Swapping side chains on a three-helix binder for a lithostathine-like protein

A binding site that mixes charged groups with greasy ones sets a designer a double problem. Each charge needs a partner, each nonpolar patch needs cover, and a side chain that serves one may spoil the other. The target here, a lithostathine-like protein from the leopard gecko *Eublepharis macularius*, poses this problem: its site places acidic side chains and a lysine among prolines, a leucine and aromatic rings. The binder is a 76-residue minibinder of three helices. The structures below, and the verdicts on whether a swap helped or hurt binding, are computer predictions that no experiment has checked.

Target sequence: MGQVVYLGLCLLGCLIFNPRVEGADDDTVTAKSPCPEGALLFRRNCYEVFSNALPWRSAEKECQTLEEGAHLVSIQDIQELRFLSSYLRRQNAGYNVWIGLHDPVSYRGQNWAWSSGTPYDPSASFWNGWRPSSYSSLCVAISPSGSSRWIQRDCSNPFPYVCKYRPFY

Starting binder sequence: NDEQEIQRLKQLALHAASKRFVRENPDYPEAYENGEGPSGEETPAERALRARNERIKALAERGDIEALRRILAELQ

This is the structural model for those sequences.
């Protein structure tokens, strides 16, 4: 169509340059966010889904590289989980998504921890009775079923991932 | 695959653009935290950020990986 893409170039017979189309995206006041475009704010954190698939440790490293103090998402309560689940649904993700829960000391058994250092509470209600139990699948992802279902997978599996970090401002 | 790399580069560039914007506009965070932001009108700096973000998204829609890498490097 005759999108703005034609404008600056409609030179034949249109020597009067097209005025910038006002009222388009340029003039629209948009909600301002302390998070980058594509990331969502919840409370005092930005949450950003990356659709490129990585093994868990590589995904954690990417989050940390993105921002100091950033990690794969940790989840503290049901409201945070509901927010995250809604965000993931909007991304139309049909794949597992890495979160920050893993077992870094698997030899001794269940030593699950958030990569962020946030305390892990296996009794939190948002787990809905789920507990990681495998000694060989040491990382946790959110299932694509549209519910907040947890799955344990080998940390070498490449999945999309969610980073959680402090807003820029 | 190329699609994943395009999306990754797009997201990294958008992130870097926002981070650079805040670094170059140190008064912006205080205005935003007051819940109103600047008087509702887009400042020239905000307009420049929006234009840069639109360019990044356009490059991603075209699949121009080299241009995305170049703009990401410039922003970092």
């Amino acid at each position: 169509m005759g999108q703005v893409v034609y404008l600056g170039l409609c030179l034949l017979g249109c020597l009067i340059f097209n005025p910038r189309v006002e009222g388009a995206d340029d003039d629209t006041v948009t909600a301002k966010s302390p998070c980058p475009e594509g990331a969502l704010l919840f409370r005092r954190n930005c949450y950003e889904v990356f659709s490129n698939a990585l093994p868990w440790r590589s995904a954690e490293k990417e989050c940390q590289t993105l921002e100091e103090g950033a990690h794969l998402v940790s989840i503290q309560d049901i409201q945070e989980l509901r927010f995250l689940s809604s965000y993931l649904r909007r991304q139309n993700a049909g794949y597992n998504v890495w979160i920050g829960l893993h077992d870094p000391v698997s030899y001794r058994g269940q030593n699950w921890a958030w990569s962020s250092g946030t305390p892990y509470d296996p009794s939190a209600s948002f787990w809905n009775g789920w507990r990681p139990s495998s000694y060989s699948s040491l990382c946790v992802a959110i299932s694509p079923s549209g519910s907040s279902r947890w799955i344990q997978r080998d940390c070498s599996n490449p999945f999309p991932y969610v980073c959680k970090y402090r807003p820029f401002y | 695959n190329d699609e994943q790399e395009i999306q990754r580069l797009k997201q990294l560039a958008l992130h870097a653009a926002s981070k650079r914007f805040v670094r170059e506009n140190p008064d912006y965070p205080e205005a935003y935290e007051n819940g109103e932001g600047p008087s509702g009108e887009e400042t020239p700096a905000e307009r420049a950020l929006r234009a840069r973000n639109e360019r990044i998204k356009a490059l991603a829609e075209r699949g121009d990986i080299e241009a995305l890498r170049r703009i990401l490097a410039e922003l970092q």

In the starting model, helix 1 of the binder lay along target residues Asn52, Phe50, Glu67 and Phe168, helix 2 covered Lys32 to Pro34 and Tyr169, and helix 3 faced Lys32 and Glu37. Swaps were tried on the working design, which changed only when a mutant was predicted to improve on it.

The first mutant was K19Y. Lys19, on helix 1, packed against the target's Glu67 and Phe168 and formed a salt bridge with Glu67. The swap brought a large predicted loss, and the starting design stayed in place. The model could not place this mutant with confidence, so its new contacts cannot be read. A likely reason is that tyrosine has no positive charge to offer Glu67.

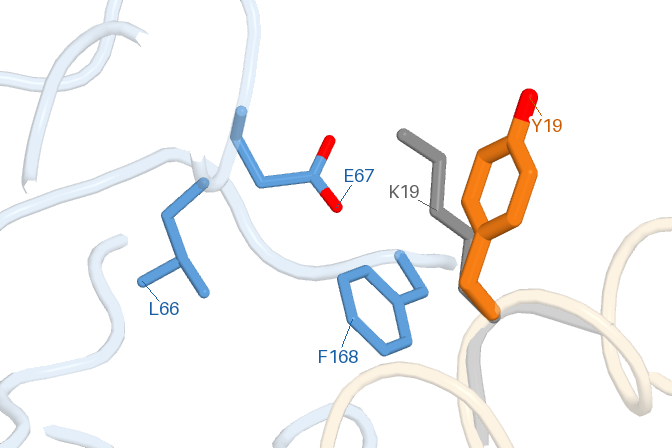
K19Y, with the old side chain gray, the new one orange and target residues Leu66, Glu67 and Phe168 blue, the mutant laid onto the earlier design's pose. Dashes in these pictures mark polar contacts in a single prediction; a bond that most other predictions lack is treated as absent in the text.

The double mutant H15M/Y32F changed helices 1 and 2. His15 packed on the target's Pro36, Leu66, Glu67, Tyr165 and Phe168 and hydrogen-bonded to Glu67; Tyr32 packed on Lys32, Ser33, Pro34 and Tyr169 and hydrogen-bonded to the backbone of Lys32 and Ser33. By the model, binding was about as likely as before, and neither swap was kept. Met15 lost Glu67 but held its other contacts, while Phe32 lost the hydrogen bonds and Tyr169. Retained nonpolar packing may have made up for the lost polar contacts, though the pair cannot be separated.

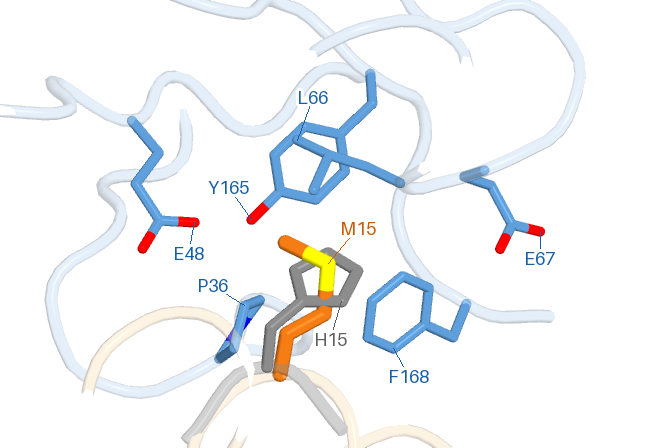
H15M, from the double mutant, with target residues Pro36, Glu48, Leu66, Glu67, Tyr165 and Phe168.

K19V returned to Lys19 and its salt bridge with Glu67. This mutant was far less likely to bind, by the model, and was set aside. Val19 only grazed Glu67, and nearby His15 and Ser18 lost their packing on Phe168, as Pro29 did on Tyr169. Valine is short and uncharged, so it probably could not replace lysine's pairing with the acid.

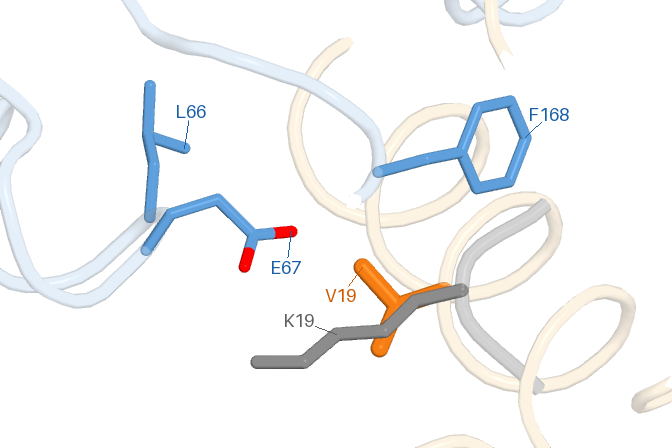
K19V, with target residues Leu66, Glu67 and Phe168.

In R8N, the swap fell near the start of helix 1, where Arg8 packed on the target's Asn52. The result was a predicted gain, and Asn8 was carried forward into the working design. Asn8 both packed on Asn52 and hydrogen-bonded to it. His15 also reached Glu48, and Lys19 hydrogen-bonded to the backbone of Leu66, while Gln4 lost its packing on Asn52. The likely benefit is a small polar side chain meeting another polar one.

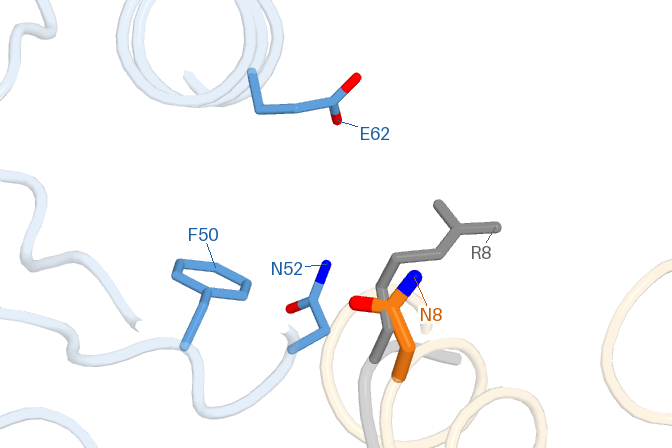
R8N, with target residues Phe50, Asn52 and Glu62.

The mutant S39D/K57L altered a loop and helix 3. Ser39 had no steady contact with the target, whereas Lys57 packed on Glu37 and formed a salt bridge with it. Together the swaps gave a large predicted loss, so both were dropped. The pose shifted; Asp39 made slight contact with Lys32, and Leu57 did little more with Val29 and Glu37. Losing the positive charge opposite Glu37 is a plausible cause, but the two swaps were never tested apart.

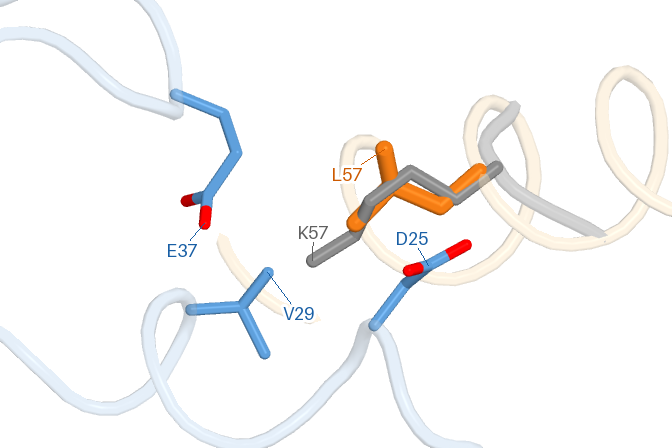
K57L, from the double mutant, with target residues Asp25, Val29 and Glu37, the old binder laid onto the new pose.

Y28D changed a residue on helix 2. In the working design, Tyr28 made only slight contact with the target's Lys32. The prediction hardly moved, and Tyr28 was retained. Asp28 had no steady contact with the target. With so little contact to begin with, there was probably little to lose.

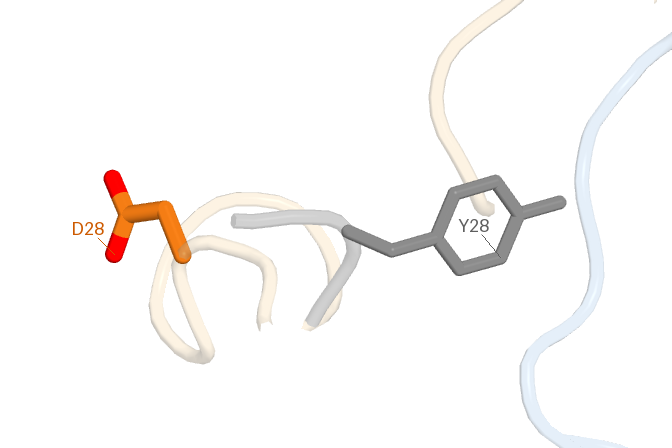
Y28D, with the old binder laid onto the new pose and no target residue close enough to be drawn.

H15M was then tried alone, on the design carrying Asn8. Here His15 packed on Pro36, Glu48, Leu66, Glu67 and Tyr165, with hydrogen bonds to Glu48, Glu67 and Tyr165. The model predicted a large loss, and His15 stayed. No confident placement came out, so the new contacts are unknown. Methionine cannot make histidine's hydrogen bonds, which were more numerous here than in the starting design. That may be why the same swap, paired earlier with Y32F, had seemed harmless, but the two backgrounds differ in more than one way.

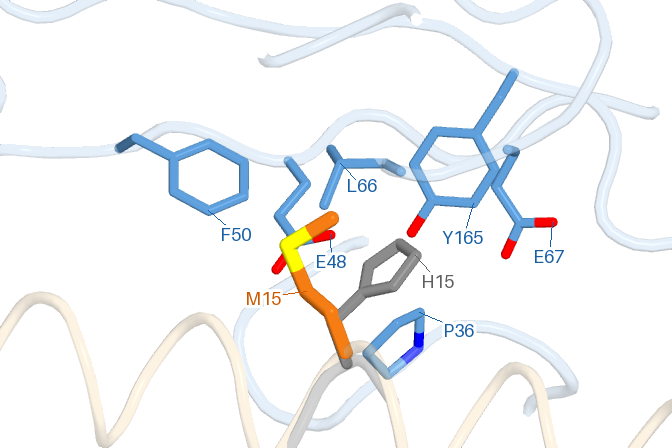
H15M alone, with target residues Pro36, Glu48, Phe50, Leu66, Glu67 and Tyr165, the mutant laid onto the earlier design's pose.

The mutant V22W/P29V touched the end of helix 1 and the start of helix 2. Val22 had no steady contact with the target, and Pro29 packed on Phe168. The two swaps left predicted binding about level, and neither was adopted. Trp22 packed on Pro34 and Phe168 and hydrogen-bonded to the backbone of Pro34; Val29 kept Phe168. The pose also shifted. The contacts do not explain why Trp22's additions brought no predicted benefit.

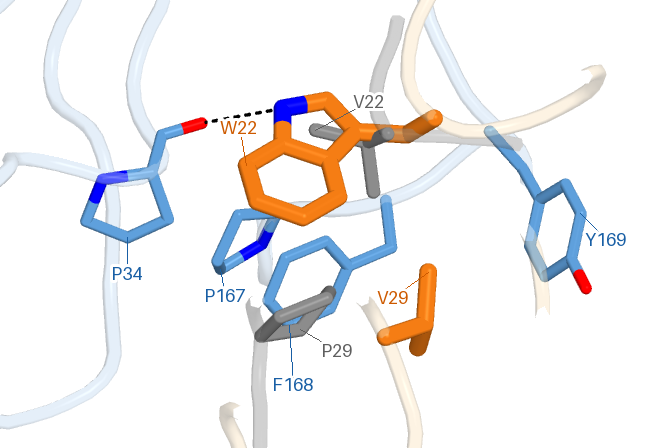
V22W/P29V, with target residues Pro34, Pro167, Phe168 and Tyr169.

S18F/P29F placed two phenylalanines on neighboring helices. Ser18 had packed on the target's Pro36, and Pro29 on Phe168. The mutant was more likely to bind, by the model, and both swaps were carried forward with Asn8. Phe18 packed on Pro34, Cys35 and Pro36, and Phe29 on Ser33, Pro34 and Phe168. Wider nonpolar cover is a reasonable explanation, but the share owed to each swap is unknown.

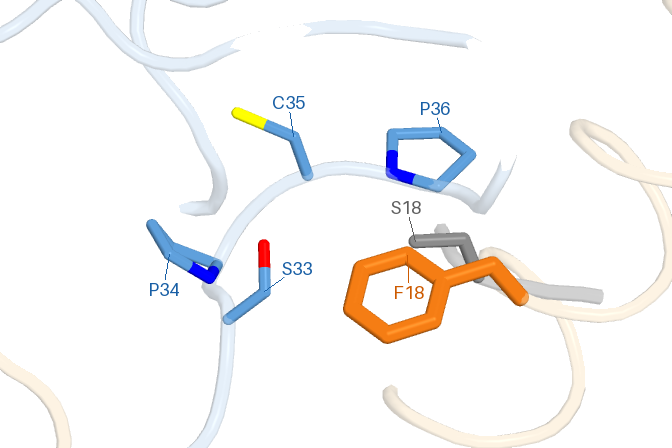
S18F, from the double mutant, with target residues Ser33, Pro34, Cys35 and Pro36.

L14Q put a polar side chain on helix 1 at Leu14, which packed on the target's Glu37. It carried a large predicted loss and went no further. Gln14 had only faint contact with Pro36 and Glu37, and the pose shifted. Gln11 lost its hydrogen bonds to Glu48 and to the backbone of Glu37, as well as its packing on Gly38. The position probably needs a nonpolar side chain.

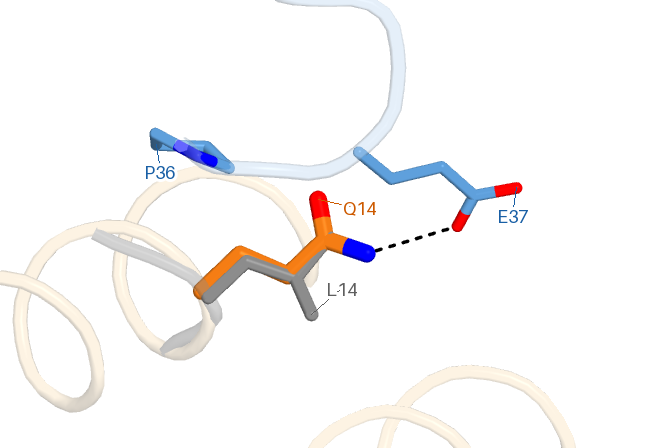
L14Q, with target residues Pro36 and Glu37, the old binder laid onto the new pose.

In Q11R/F18W, both swaps lay on helix 1. Gln11 packed on Gly38, Glu48 and Phe50 and hydrogen-bonded to Glu48 and the backbone of Glu37; Phe18 covered Pro34, Cys35 and Pro36. There was a predicted loss, and the working design was unchanged. Yet Arg11 kept the packing and formed a salt bridge with Glu48, and Trp18 added Glu67, Pro167 and a hydrogen bond to the backbone of Pro34. The listed contacts give no reason for the decline.

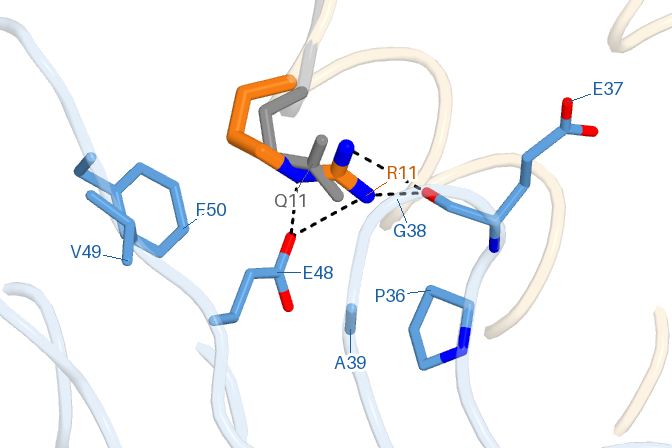
Q11R, from the double mutant, with target residues Pro36, Glu37, Gly38, Ala39, Glu48, Val49 and Phe50.

L14A trimmed the same leucine, with its packing on Glu37, to a much smaller side chain. The predicted loss was again large, and Leu14 was kept. Ala14 did pack on Glu37, but the pose shifted and Gln11 lost the same contacts with Glu37, Gly38 and Glu48 as in L14Q. Since alanine is nonpolar too, leucine's size probably matters as well.

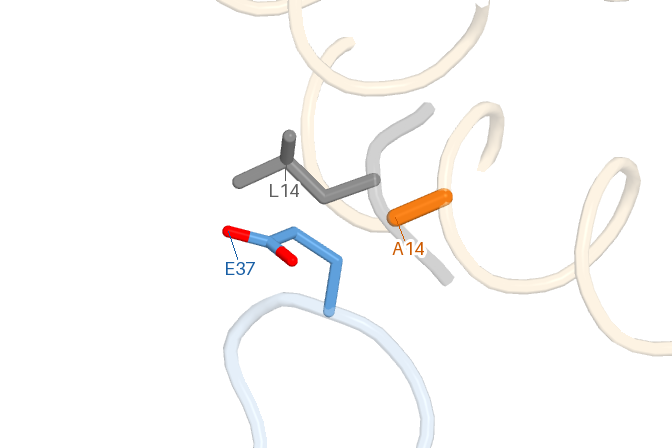
L14A, with target residue Glu37.

F18D/Y28E introduced two acids. Phe18 packed on Pro34, Cys35 and Pro36, and Tyr28 on Lys32. By the model this mutant was far less likely to bind, and both aromatics stayed. It had no confident placement. A charged carboxylate suits a nonpolar patch poorly, which may count against Asp18, but the blame cannot be assigned to one swap.

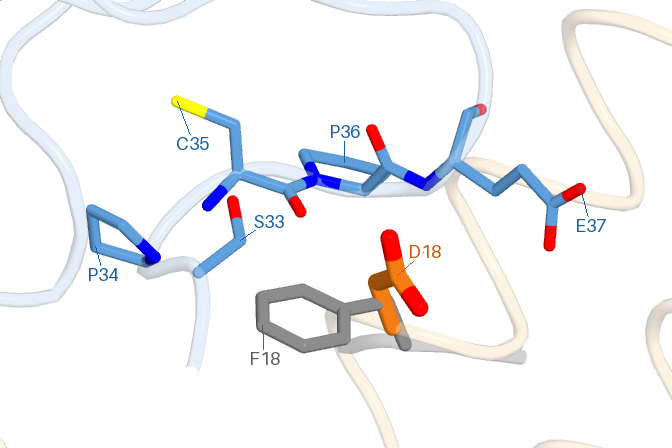
F18D, from the double mutant, with target residues Ser33, Pro34, Cys35, Pro36 and Glu37, the mutant laid onto the earlier design's pose.

F18N tested a neutral polar side chain in place of Phe18 and its cover over Pro34, Cys35 and Pro36. Predicted binding was essentially unchanged, so Phe18 remained. Asn18 packed on Pro36 and hydrogen-bonded to the backbone of Pro34. Tyr32 gained hydrogen bonds to the backbone of Lys32 and Ser33, while Gln11 exchanged its bond to the backbone of Glu37 for one to that of Val49. New polar contacts may have offset the lost nonpolar ones.

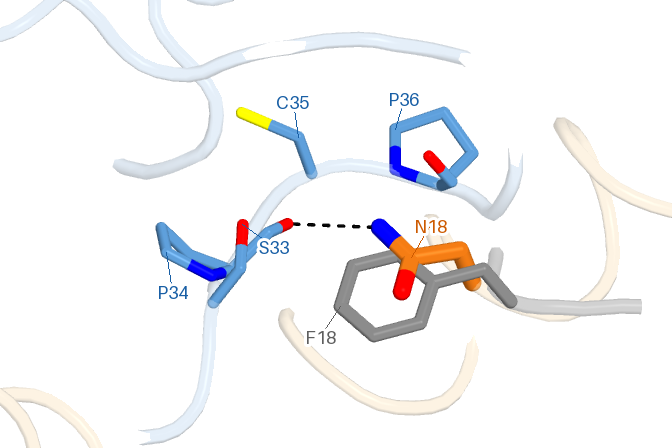
F18N, with target residues Ser33, Pro34, Cys35 and Pro36.

H15R exchanged His15, with its hydrogen bonds to Glu48 and Glu67 and its packing on Pro36, Leu66 and Tyr165, for a longer, positively charged side chain. A large predicted loss followed, and the histidine was retained. Arg15 formed salt bridges with both acids, but the pose shifted, Gln11 lost Gly38 and the backbone of Glu37, and Leu12 lost Phe50. Arginine's greater bulk may have disturbed the fit around it.

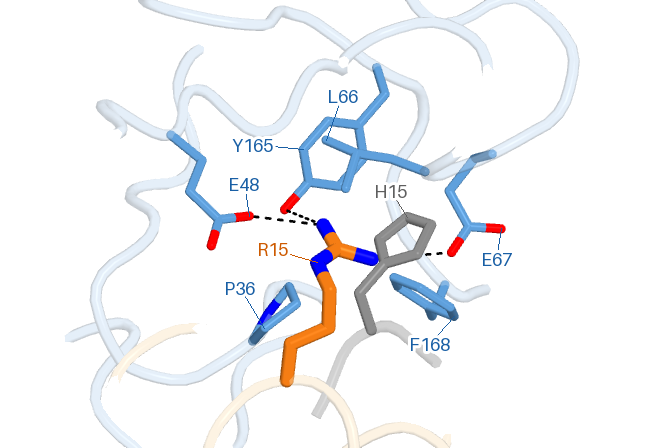
H15R, with target residues Pro36, Glu48, Leu66, Glu67, Tyr165 and Phe168.

F29M replaced one of the phenylalanines brought in earlier, which packed on Ser33, Pro34 and Phe168. The model gave a further predicted gain, and Met29 entered the working design beside Asn8 and Phe18. Met29 kept Pro34 and Phe168. Tyr28 now packed on Ser33 and hydrogen-bonded to its backbone, and Tyr32 hydrogen-bonded to the backbone of Lys32, though Lys19 lost its packing on Glu67. Methionine is nonpolar but not aromatic, and may leave its neighbors better placed.

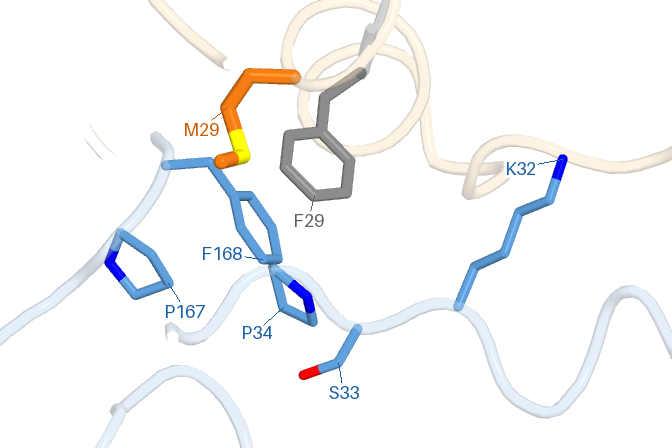
F29M, with target residues Lys32, Ser33, Pro34, Pro167 and Phe168.

E42R reversed a charge in the loop before helix 3, where Glu42 made slight contact with the target's Lys32. A predicted loss resulted, and Glu42 stayed. Arg42 packed on Asp27 and hydrogen-bonded to Thr30 and the backbone of Asp26, while its own backbone bonded to that of Asp27. Meanwhile, Gln4 and Asn8 lost their backbone hydrogen bonds to Ser51, and Tyr28 its packing on Ser33. Placing a positive charge near Lys32 may have been unfavorable.

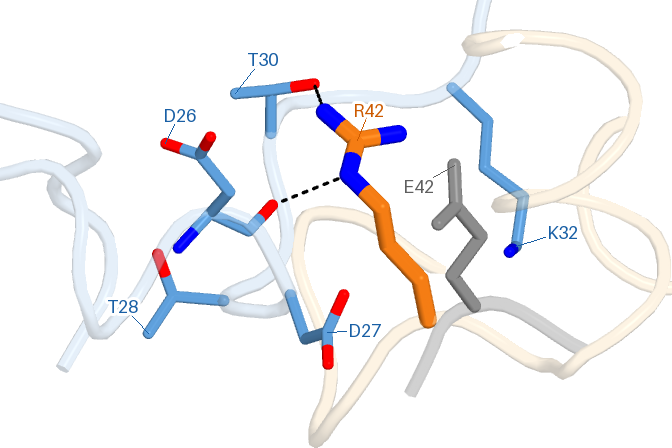
E42R, with target residues Asp26, Asp27, Thr28, Thr30 and Lys32.

The best design overall was therefore the one carrying R8N, S18F and P29M, predicted to be far more likely to bind than the starting binder.

Final binder sequence: NDEQEIQNLKQLALHAAFKRFVRENPDYMEAYENGEGPSGEETPAERALRARNERIKALAERGDIEALRRILAELQ

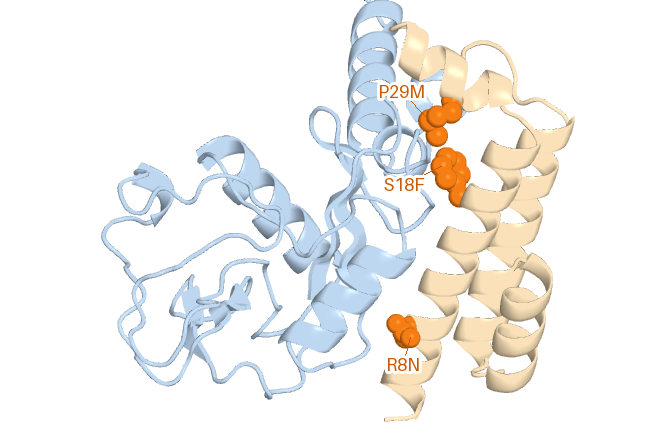
The whole final complex, target pale blue and binder pale orange, with the side chains that differ from the start as orange spheres.

What does this target want from a binder? The predictions favor a helix 1 that carries much of the interface. Position 19 wants lysine near Glu67; uncharged tyrosine and valine both fared badly. Position 15 favors histidine, which can hydrogen-bond to Glu48 and Glu67 while packing on Leu66 and Pro36. Arginine did poorly there, and so did methionine alone, although methionine was tolerated alongside Y32F in the starting design. Position 14 wants leucine, both nonpolar and large enough, and position 8 favors a small polar asparagine facing Asn52.

Around Pro34, Pro36 and Phe168, the advice is looser. Position 18 accepts phenylalanine or asparagine about equally, while aspartate is suspect, though tested only with a second swap. Position 29 favors a nonpolar side chain, with methionine ahead of phenylalanine. On helix 3, Lys57 pairs with Glu37 and is best left alone, though its swap was tested only with another. Near Lys32, the predictions advise against adding positive charge at position 42. Finally, extra contacts are no guarantee: several mutants gained hydrogen bonds or salt bridges and were still predicted to bind no better, or worse.